Biochemist: The target is Toxin 50, from the Terrabacteria group.

Target sequence: MTTYPSHNKVNVGQQEKHIPGTNNYKNEIAKGKVKSIIKGDANDVQRLLDEKAGTGTMIGNNKERVNFGEVIGQYVDPNTGIATDTTVGIIHYGKNGAHIVPARPK

Starting binder sequence: DDDRPPSPAERRAVRRSARKDRREAREALRKAKDRKMAERVVRNFIIAFRAENPSAPRYVNRFYARLFYALLNE

The two are predicted to dock like this:
Amino acid sequence: MTTYPSHNKVNVGQQEKHIPGTNNYKNEIAKGKVKSIIKGDANDVQRLLDEKAGTGTMIGNNKERVNFGEVIGQYVDPNTGIATDTTVGIIHYGKNGAHIVPARPK
Amino acid sequence: DDDRPPSPAERRAVRRSARKDRREAREALRKAKDRKMAERVVRNFIIAFRAENPSAPRYVNRFYARLFYALLNE
């Protein structure tokens, strides 16, 4: 059983892989990786974590599925490349902070 | 109005603003291992543009996309 500390602090490096306009995001998309995208910046993600982390459903030891109740970004379907607005995200908890990946809307 | 074709001046402006991104996309496409990866790269650049330019009219988005899809045939 793994308990994560209360690390609601954003892992900016990991989060930026999902934020258009950043170098980390550009590096990922140039490699042909399909990346869902956050609306806003790391500060917006920090607010979302502060408000909603711990309110969803844990997936295994280090992920949490949360409905944030507002559009947080777009889910990009890896098969079609279609981007769709979503209120749902998966929080990835790690030792150096957390980040949110927008997930398929229900 | 948003469905109208872009004017010649608007096309020139979009081409100018897209020059760096198209250069970067071409570089990424040279490294793509197969057609499927190349298609993902192109779609990714189009998605990035839309996310960075949420107020862009539909005819700008459509023309931008055509510029990037054309790279698959180079």

Structural biologist: All structures and outcomes here come from computation, not from experiment.

Biochemist: What does R40F do to the binder?

Structural biologist: Arg40, in its second helix, rests against the target loop residues Gly32 and Val34 and hydrogen-bonds to the Gly32 backbone. The mutant is predicted to bind much more weakly, with no reliable placement on the target. A phenyl ring cannot donate that hydrogen bond, which may be the problem.

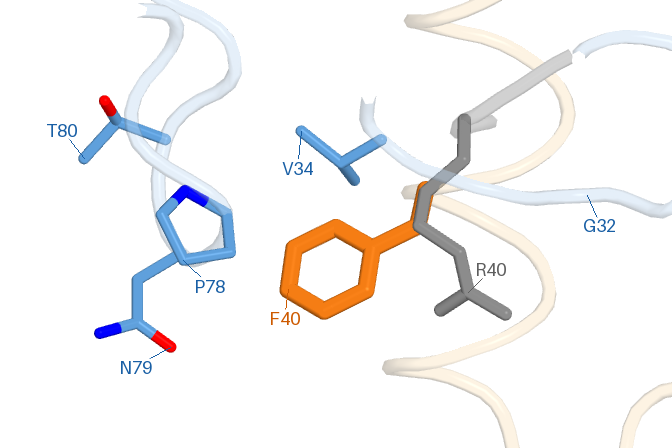
R40F near target Gly32 and Val34, with the old side chain gray, the new one orange and target residues blue. Throughout, dashed lines are the polar contacts of just the one model drawn; some don't hold up in repeat predictions, and the text doesn't count them.

Biochemist: And M37F+F45L+E52L?

Structural biologist: All lie in the binder's second helix. Met37 touches target Lys31, Phe45 touches target Ile29, and Glu52 meets target Pro20 while hydrogen-bonding to the neighbouring Gly21 backbone. The combination is predicted to be very harmful, and its position is uncertain. Leucine cannot make glutamate's hydrogen bond, but any of the swaps could be responsible.

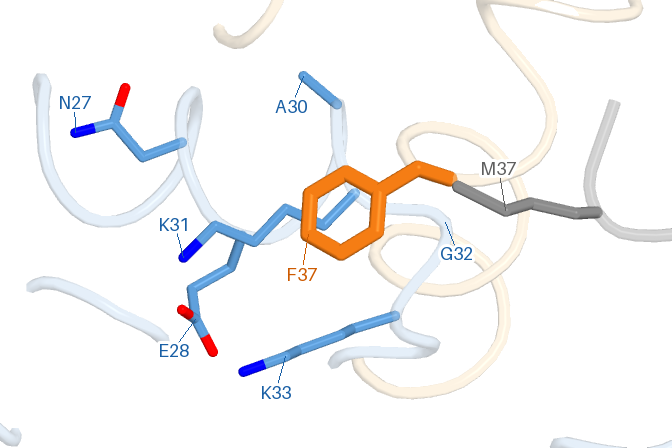
M37F, overlaid on the template's pose, near target Ala30, Lys31 and Gly32.

Biochemist: What about Y59K?

Structural biologist: Tyr59 sits in the binder's third helix, without lasting contact with the target. This mutant is predicted to bind more tightly and becomes the template. Lys59 makes no lasting contact either, and binder Glu52 loses its packing on target Pro20, so the contacts don't explain the gain.

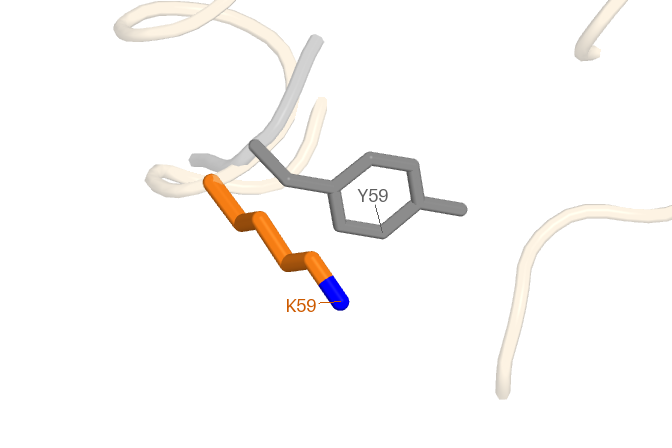
Y59K, with no target residue near enough to draw.

Biochemist: How does M37Q fare on that template?

Structural biologist: It replaces the methionine lying against Lys31 of the target helix, and is predicted to be very harmful. Gln37 hydrogen-bonds to the Lys31 backbone instead, while binder Arg40, Arg43 and Glu52 gain packing on target Val34, Gly81 and Pro20, respectively. Perhaps nonpolar contact is worth more here than a hydrogen bond that must compete with water.

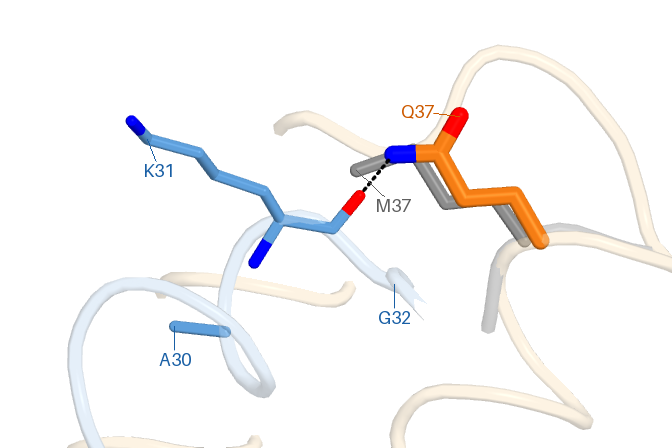
M37Q beside target Ala30, Lys31 and Gly32.

Biochemist: What if F45Y adds a hydroxyl?

Structural biologist: Binder Phe45 leans on Ile29 of the target helix. With tyrosine, predicted binding is far weaker. The ring still meets Ile29, and the same extra packing appears as with M37Q, but binder Asp21 and Glu24 lose their salt bridges to target Lys26. The cost may therefore be indirect, arising in the binder's first helix.

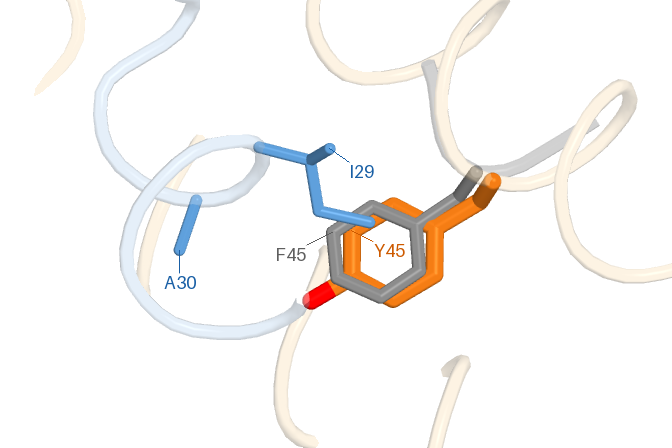
F45Y next to target Ile29 and Ala30.

Biochemist: Take D21Q+V41S+A51V.

Structural biologist: Binder Asp21 pairs with target Lys26, Val41 grazes target Ile29, Ala30 and Gly32, and Ala51 sits against target Pro20. The mutant is predicted to bind far more weakly and cannot be placed with confidence. It removes a charge, makes a nonpolar site polar and adds a branched side chain less suited to a helix; their effects can't be separated.

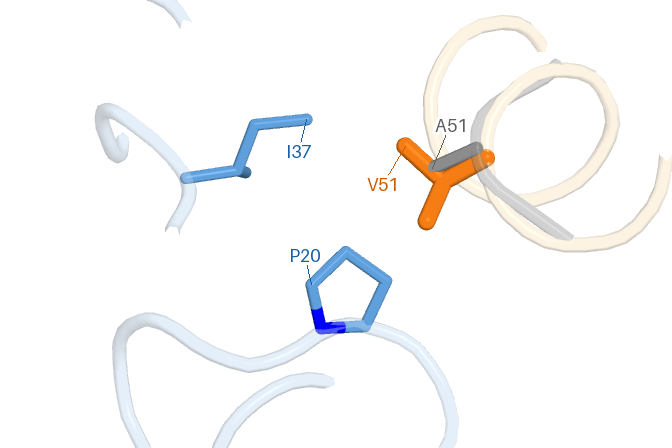
A51V, superimposed on the template's pose, near target Pro20 and Ile37.

Biochemist: And D21N+N44Q+A48G?

Structural biologist: Besides Asp21 with its salt bridge, this changes binder Asn44, which touches target Ile29 and hydrogen-bonds to the backbones of Ile29 and Lys33, and binder Ala48, which brushes target Tyr25 and Ile29. The set is predicted to be helpful, and all three swaps enter the template.

Biochemist: What changes at the interface?

Structural biologist: Gln44 hydrogen-bonds to target Tyr25 through both side chain and backbone, bonds to the target's Lys35 backbone, and packs against its Ile29, Val34 and Lys35. Asn21 has no stable contact, and Gly48 only skims target Pro20 and Tyr25. Binder Ile47 gains target Ile37 and Ala83, and binder Met37 gains target Gly32, which Arg40 no longer packs against. Glutamine's longer reach, perhaps with room made by glycine, is a plausible explanation, though no swap is isolated.

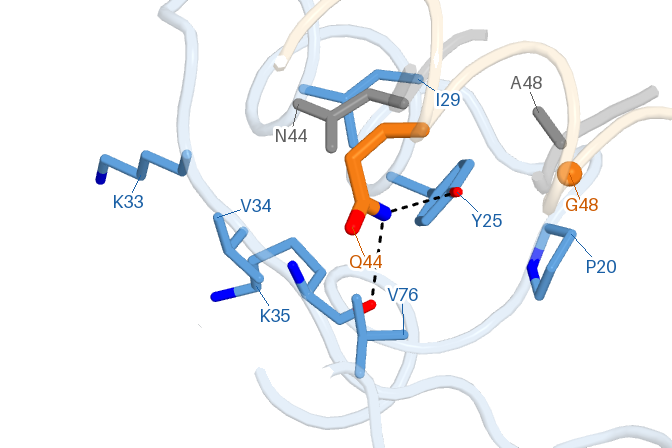
N44Q and A48G among target Pro20, Tyr25, Ile29, Val34 and Lys35.

Biochemist: What comes of R43E+F45W+E52H?

Structural biologist: Binder Arg43 lightly touches target Thr80 and Gly81, and Phe45 covers target Ile29. Binder Glu52 now packs on target Pro20 and Gly21, keeping its hydrogen bond. Much weaker binding is predicted, without a trustworthy arrangement. The charge reversal, the bulkier ring or the loss of the glutamate might each contribute.

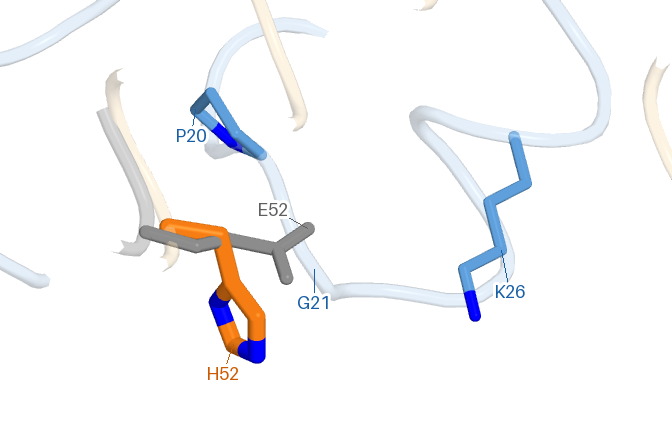
E52H near target Pro20, Gly21 and Lys26.

Biochemist: How about F45Y on the current template?

Structural biologist: Binder Phe45 still rests on target Ile29. Here the swap is predicted to be harmless, with no real gain, so phenylalanine stays. Tyr45 keeps the Ile29 contact, and no salt bridge is lost. The earlier penalty apparently depended on the surroundings; Gln44 may now hold the binder more steadily.

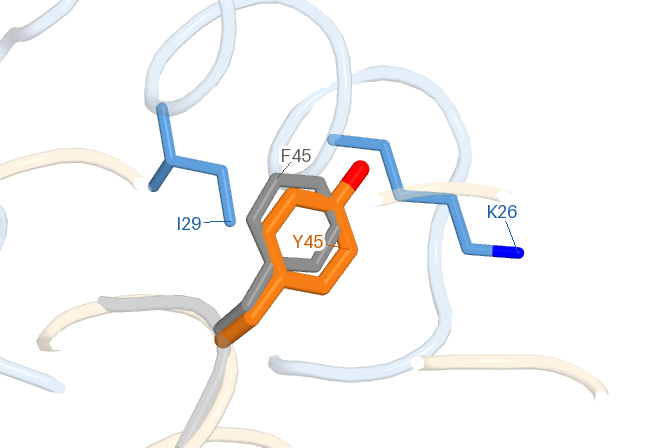
F45Y beside target Lys26 and Ile29.

Biochemist: And K20Q+G48R+A51E?

Structural biologist: Binder Lys20, in the first helix, lies near the like-charged target Lys26. Gly48 skims target Pro20 and Tyr25, and Ala51 contacts that proline. These swaps are predicted to be very harmful, leaving the binder's placement in doubt. Long, charged side chains at 48 and 51 probably crowd a close approach to the target.

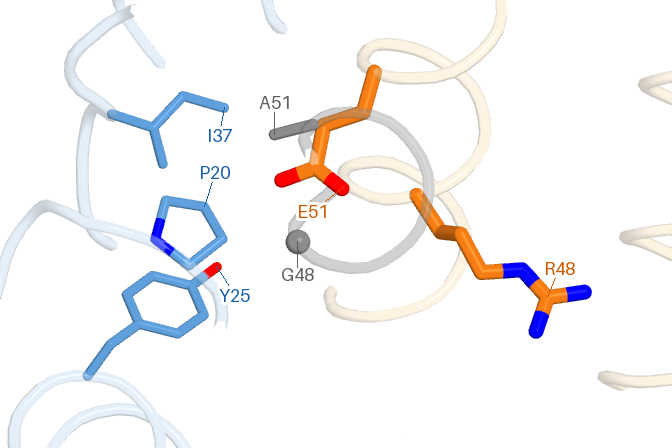
A51E and G48R near target Pro20, Tyr25 and Ile37.

Biochemist: What happens with E24T+F45M+A51Q?

Structural biologist: Binder Glu24 both packs and forms a salt bridge with target Lys26, while Phe45 and Ala51 meet target Ile29 and Pro20. The mutant is predicted to bind much more weakly. Thr24 and Met45 keep their packing partners, and Gln51 even adds contact with target Ile37 and a hydrogen bond to the target's Ile38 backbone. Losing the salt bridge or the aromatic ring may outweigh those additions.

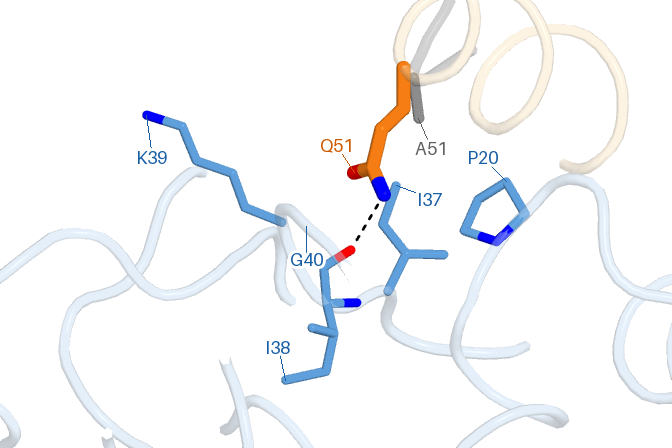
A51Q near target Pro20, Ile37 and Ile38.

Biochemist: What does K20A do by itself?

Structural biologist: It removes the binder's positive charge near target Lys26. Predicted binding is about the same, and the template keeps its lysine. Ala20 makes no persistent contact. Any repulsion was presumably mild, since flexible lysines can move apart in water.

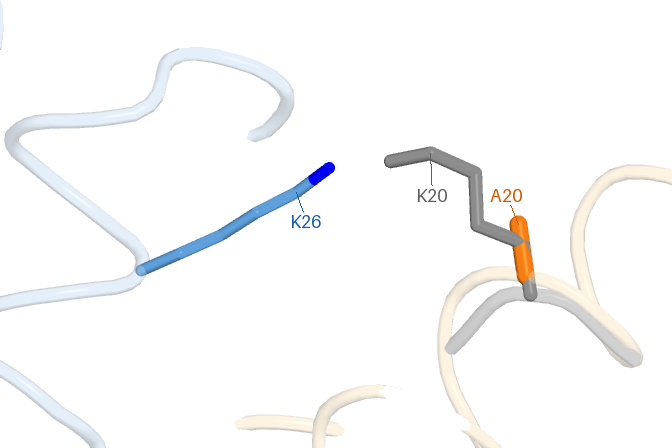
K20A with target Lys26.

Biochemist: Consider V41S+Q44E+A51Y.

Structural biologist: Binder Val41 grazes target Ile29, Ala30 and Gly32, Gln44 links target Tyr25 and Lys35, and Ala51 abuts target Pro20. Together the swaps are predicted to be very harmful, and no dependable complex emerges. Glutamate lacks glutamine's side-chain hydrogen-bond donor and would put a charge beside target Ile29 and Val34, although the serine or the bulky tyrosine could matter as much.

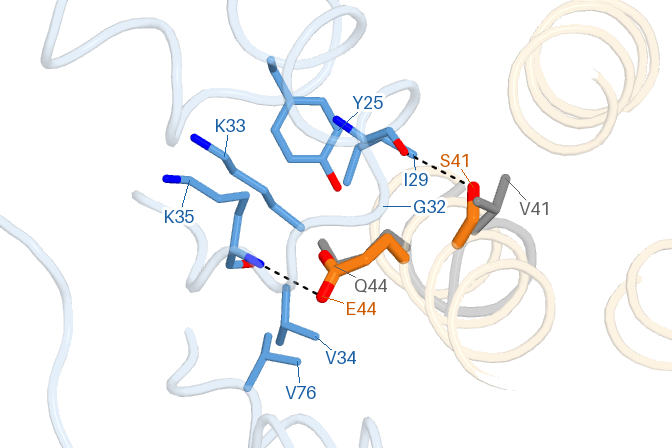
Q44E and V41S near target Tyr25, Ile29, Val34 and Lys35.

Biochemist: And Q44Y+F45R+E52L?

Structural biologist: These replace the binder's Gln44 hydrogen bonds, its ring on target Ile29 and its glutamate at target Pro20 and Gly21. The prediction is far weaker binding, with the position unresolved. Tyrosine may not fit the glutamine's site, arginine brings charge to a nonpolar contact, and leucine offers no side-chain hydrogen bond. None can be singled out.

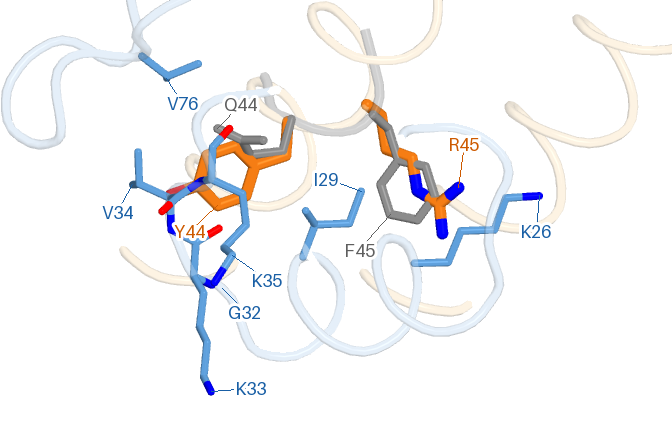
Q44Y and F45R, laid over the template's pose, near target Lys26, Ile29, Val34 and Lys35.

Biochemist: What about K20R+E24F+V41L?

Structural biologist: Binder Lys20 and Glu24 are both near target Lys26, and Val41 only just reaches target Ile29, Ala30 and Gly32. This mutant is predicted to bind more weakly. Leu41 packs properly on Ile29, but Arg20 retains the like charge and Phe24 touches Lys26 without a salt bridge. The extra packing probably fails to repay the lost charge pairing.

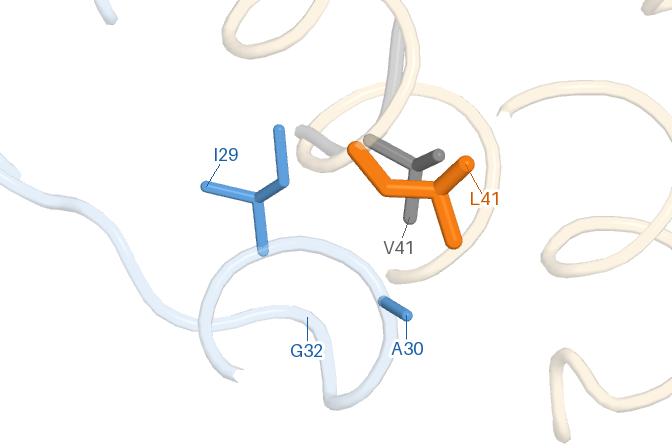
V41L beside target Ile29, Ala30 and Gly32.

Biochemist: How does E24D+F45R+I47M do?

Structural biologist: Binder Glu24 pairs with target Lys26, Phe45 meets target Ile29, and Ile47 nestles against the target's Ile37 and its strand residues Val76 and Ala83. The set is predicted to be very harmful, with no convincing placement. Aspartate keeps the charge but shortens the reach, and methionine changes the shape. Arg45 is a suspect again, though it never appears alone.

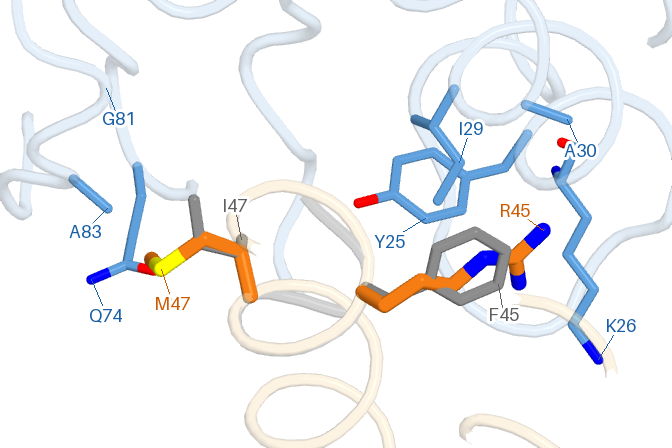
I47M and F45R, overlaid on the template's pose, near target Tyr25, Ile29 and Ala83.

Biochemist: And E24L+R43Y+E52R?

Structural biologist: They replace the binder's partner for target Lys26, its light touch on target Thr80 and Gly81, and its contact with target Pro20 and Gly21. Binding is predicted to be much weaker. The binder shifts, with Leu24 against Lys26, Tyr43 against Gly81 and Arg52 against Pro20. Both the salt bridge and the Gly21 hydrogen bond vanish, suggesting that packing alone doesn't replace them.

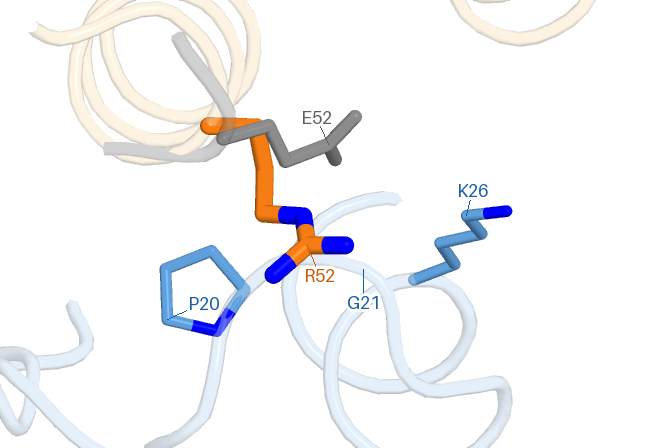
E52R near target Pro20, Gly21 and Lys26.

Biochemist: What does E52P do?

Structural biologist: Binder Glu52 lies against the target's Pro20 and Gly21 and bonds to the Gly21 backbone. Proline is predicted to be very harmful. It hardly reaches either residue, the hydrogen bond disappears, and binder Ala51 loses Pro20 too. Proline may also distort the end of the helix, so the cost could go beyond the missing glutamate.

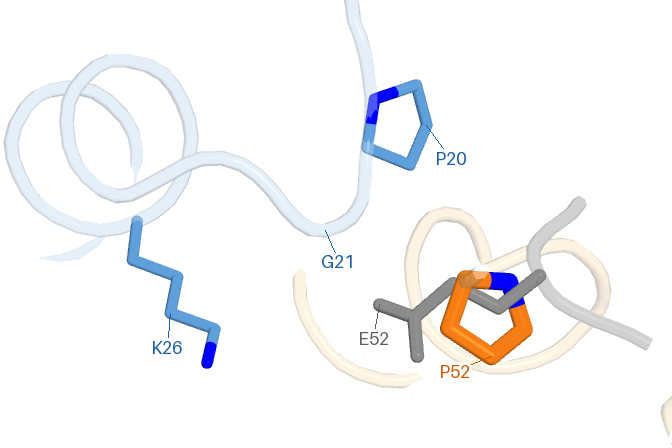
E52P near target Pro20, Gly21 and Lys26.

Biochemist: Which design is best overall?

Structural biologist: The template carrying D21N+N44Q+A48G+Y59K. It is predicted to bind much more tightly than the starting binder, with a confidently modelled interface.

Final binder sequence: DDDRPPSPAERRAVRRSARKNRREAREALRKAKDRKMAERVVRQFIIGFRAENPSAPRKVNRFYARLFYALLNE

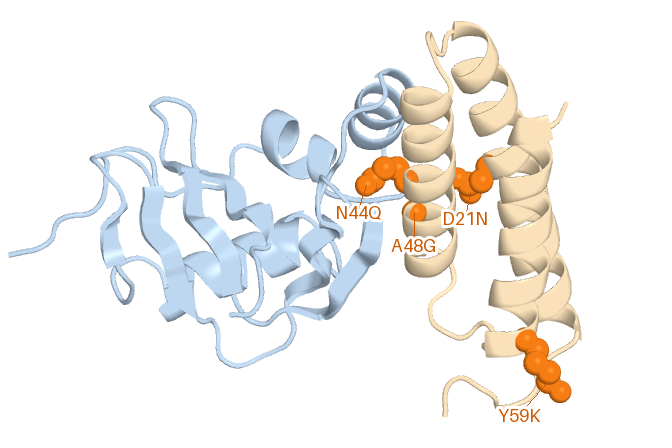
The final complex, with the target pale blue, the binder pale orange and the side chains changed from the start as orange spheres.

Biochemist: So what does this target want from a binder?

Structural biologist: The predictions favor a helix that combines nonpolar packing with hydrogen bonds to the target's loop backbone. On the binder, that means glutamine at 44 between target Tyr25 and Lys35, arginine at 40 for target Gly32, and glutamate at 52 for target Gly21. Packing comes from methionine at 37 on target Lys31 and Gly32, an aromatic ring at 45 on target Ile29, and isoleucine at 47 on target Ile37, Val76 and Ala83. Small residues appear to suit 48 and 51. From the first helix, Ala28 touches target Ala30 and Glu24 pairs with target Lys26, while the charges at 20 and 21 seem dispensable. Lysine at 59 is favored for reasons the contacts leave open.

The single swaps argue against Phe40, Gln37 and Pro52, and show that tolerance of Tyr45 depends on the template. Less certainly, since the evidence comes from combinations, the predictions favor avoiding bulk at 48 and 51, charge at 44 or 45, and loss of the Glu24 salt bridge.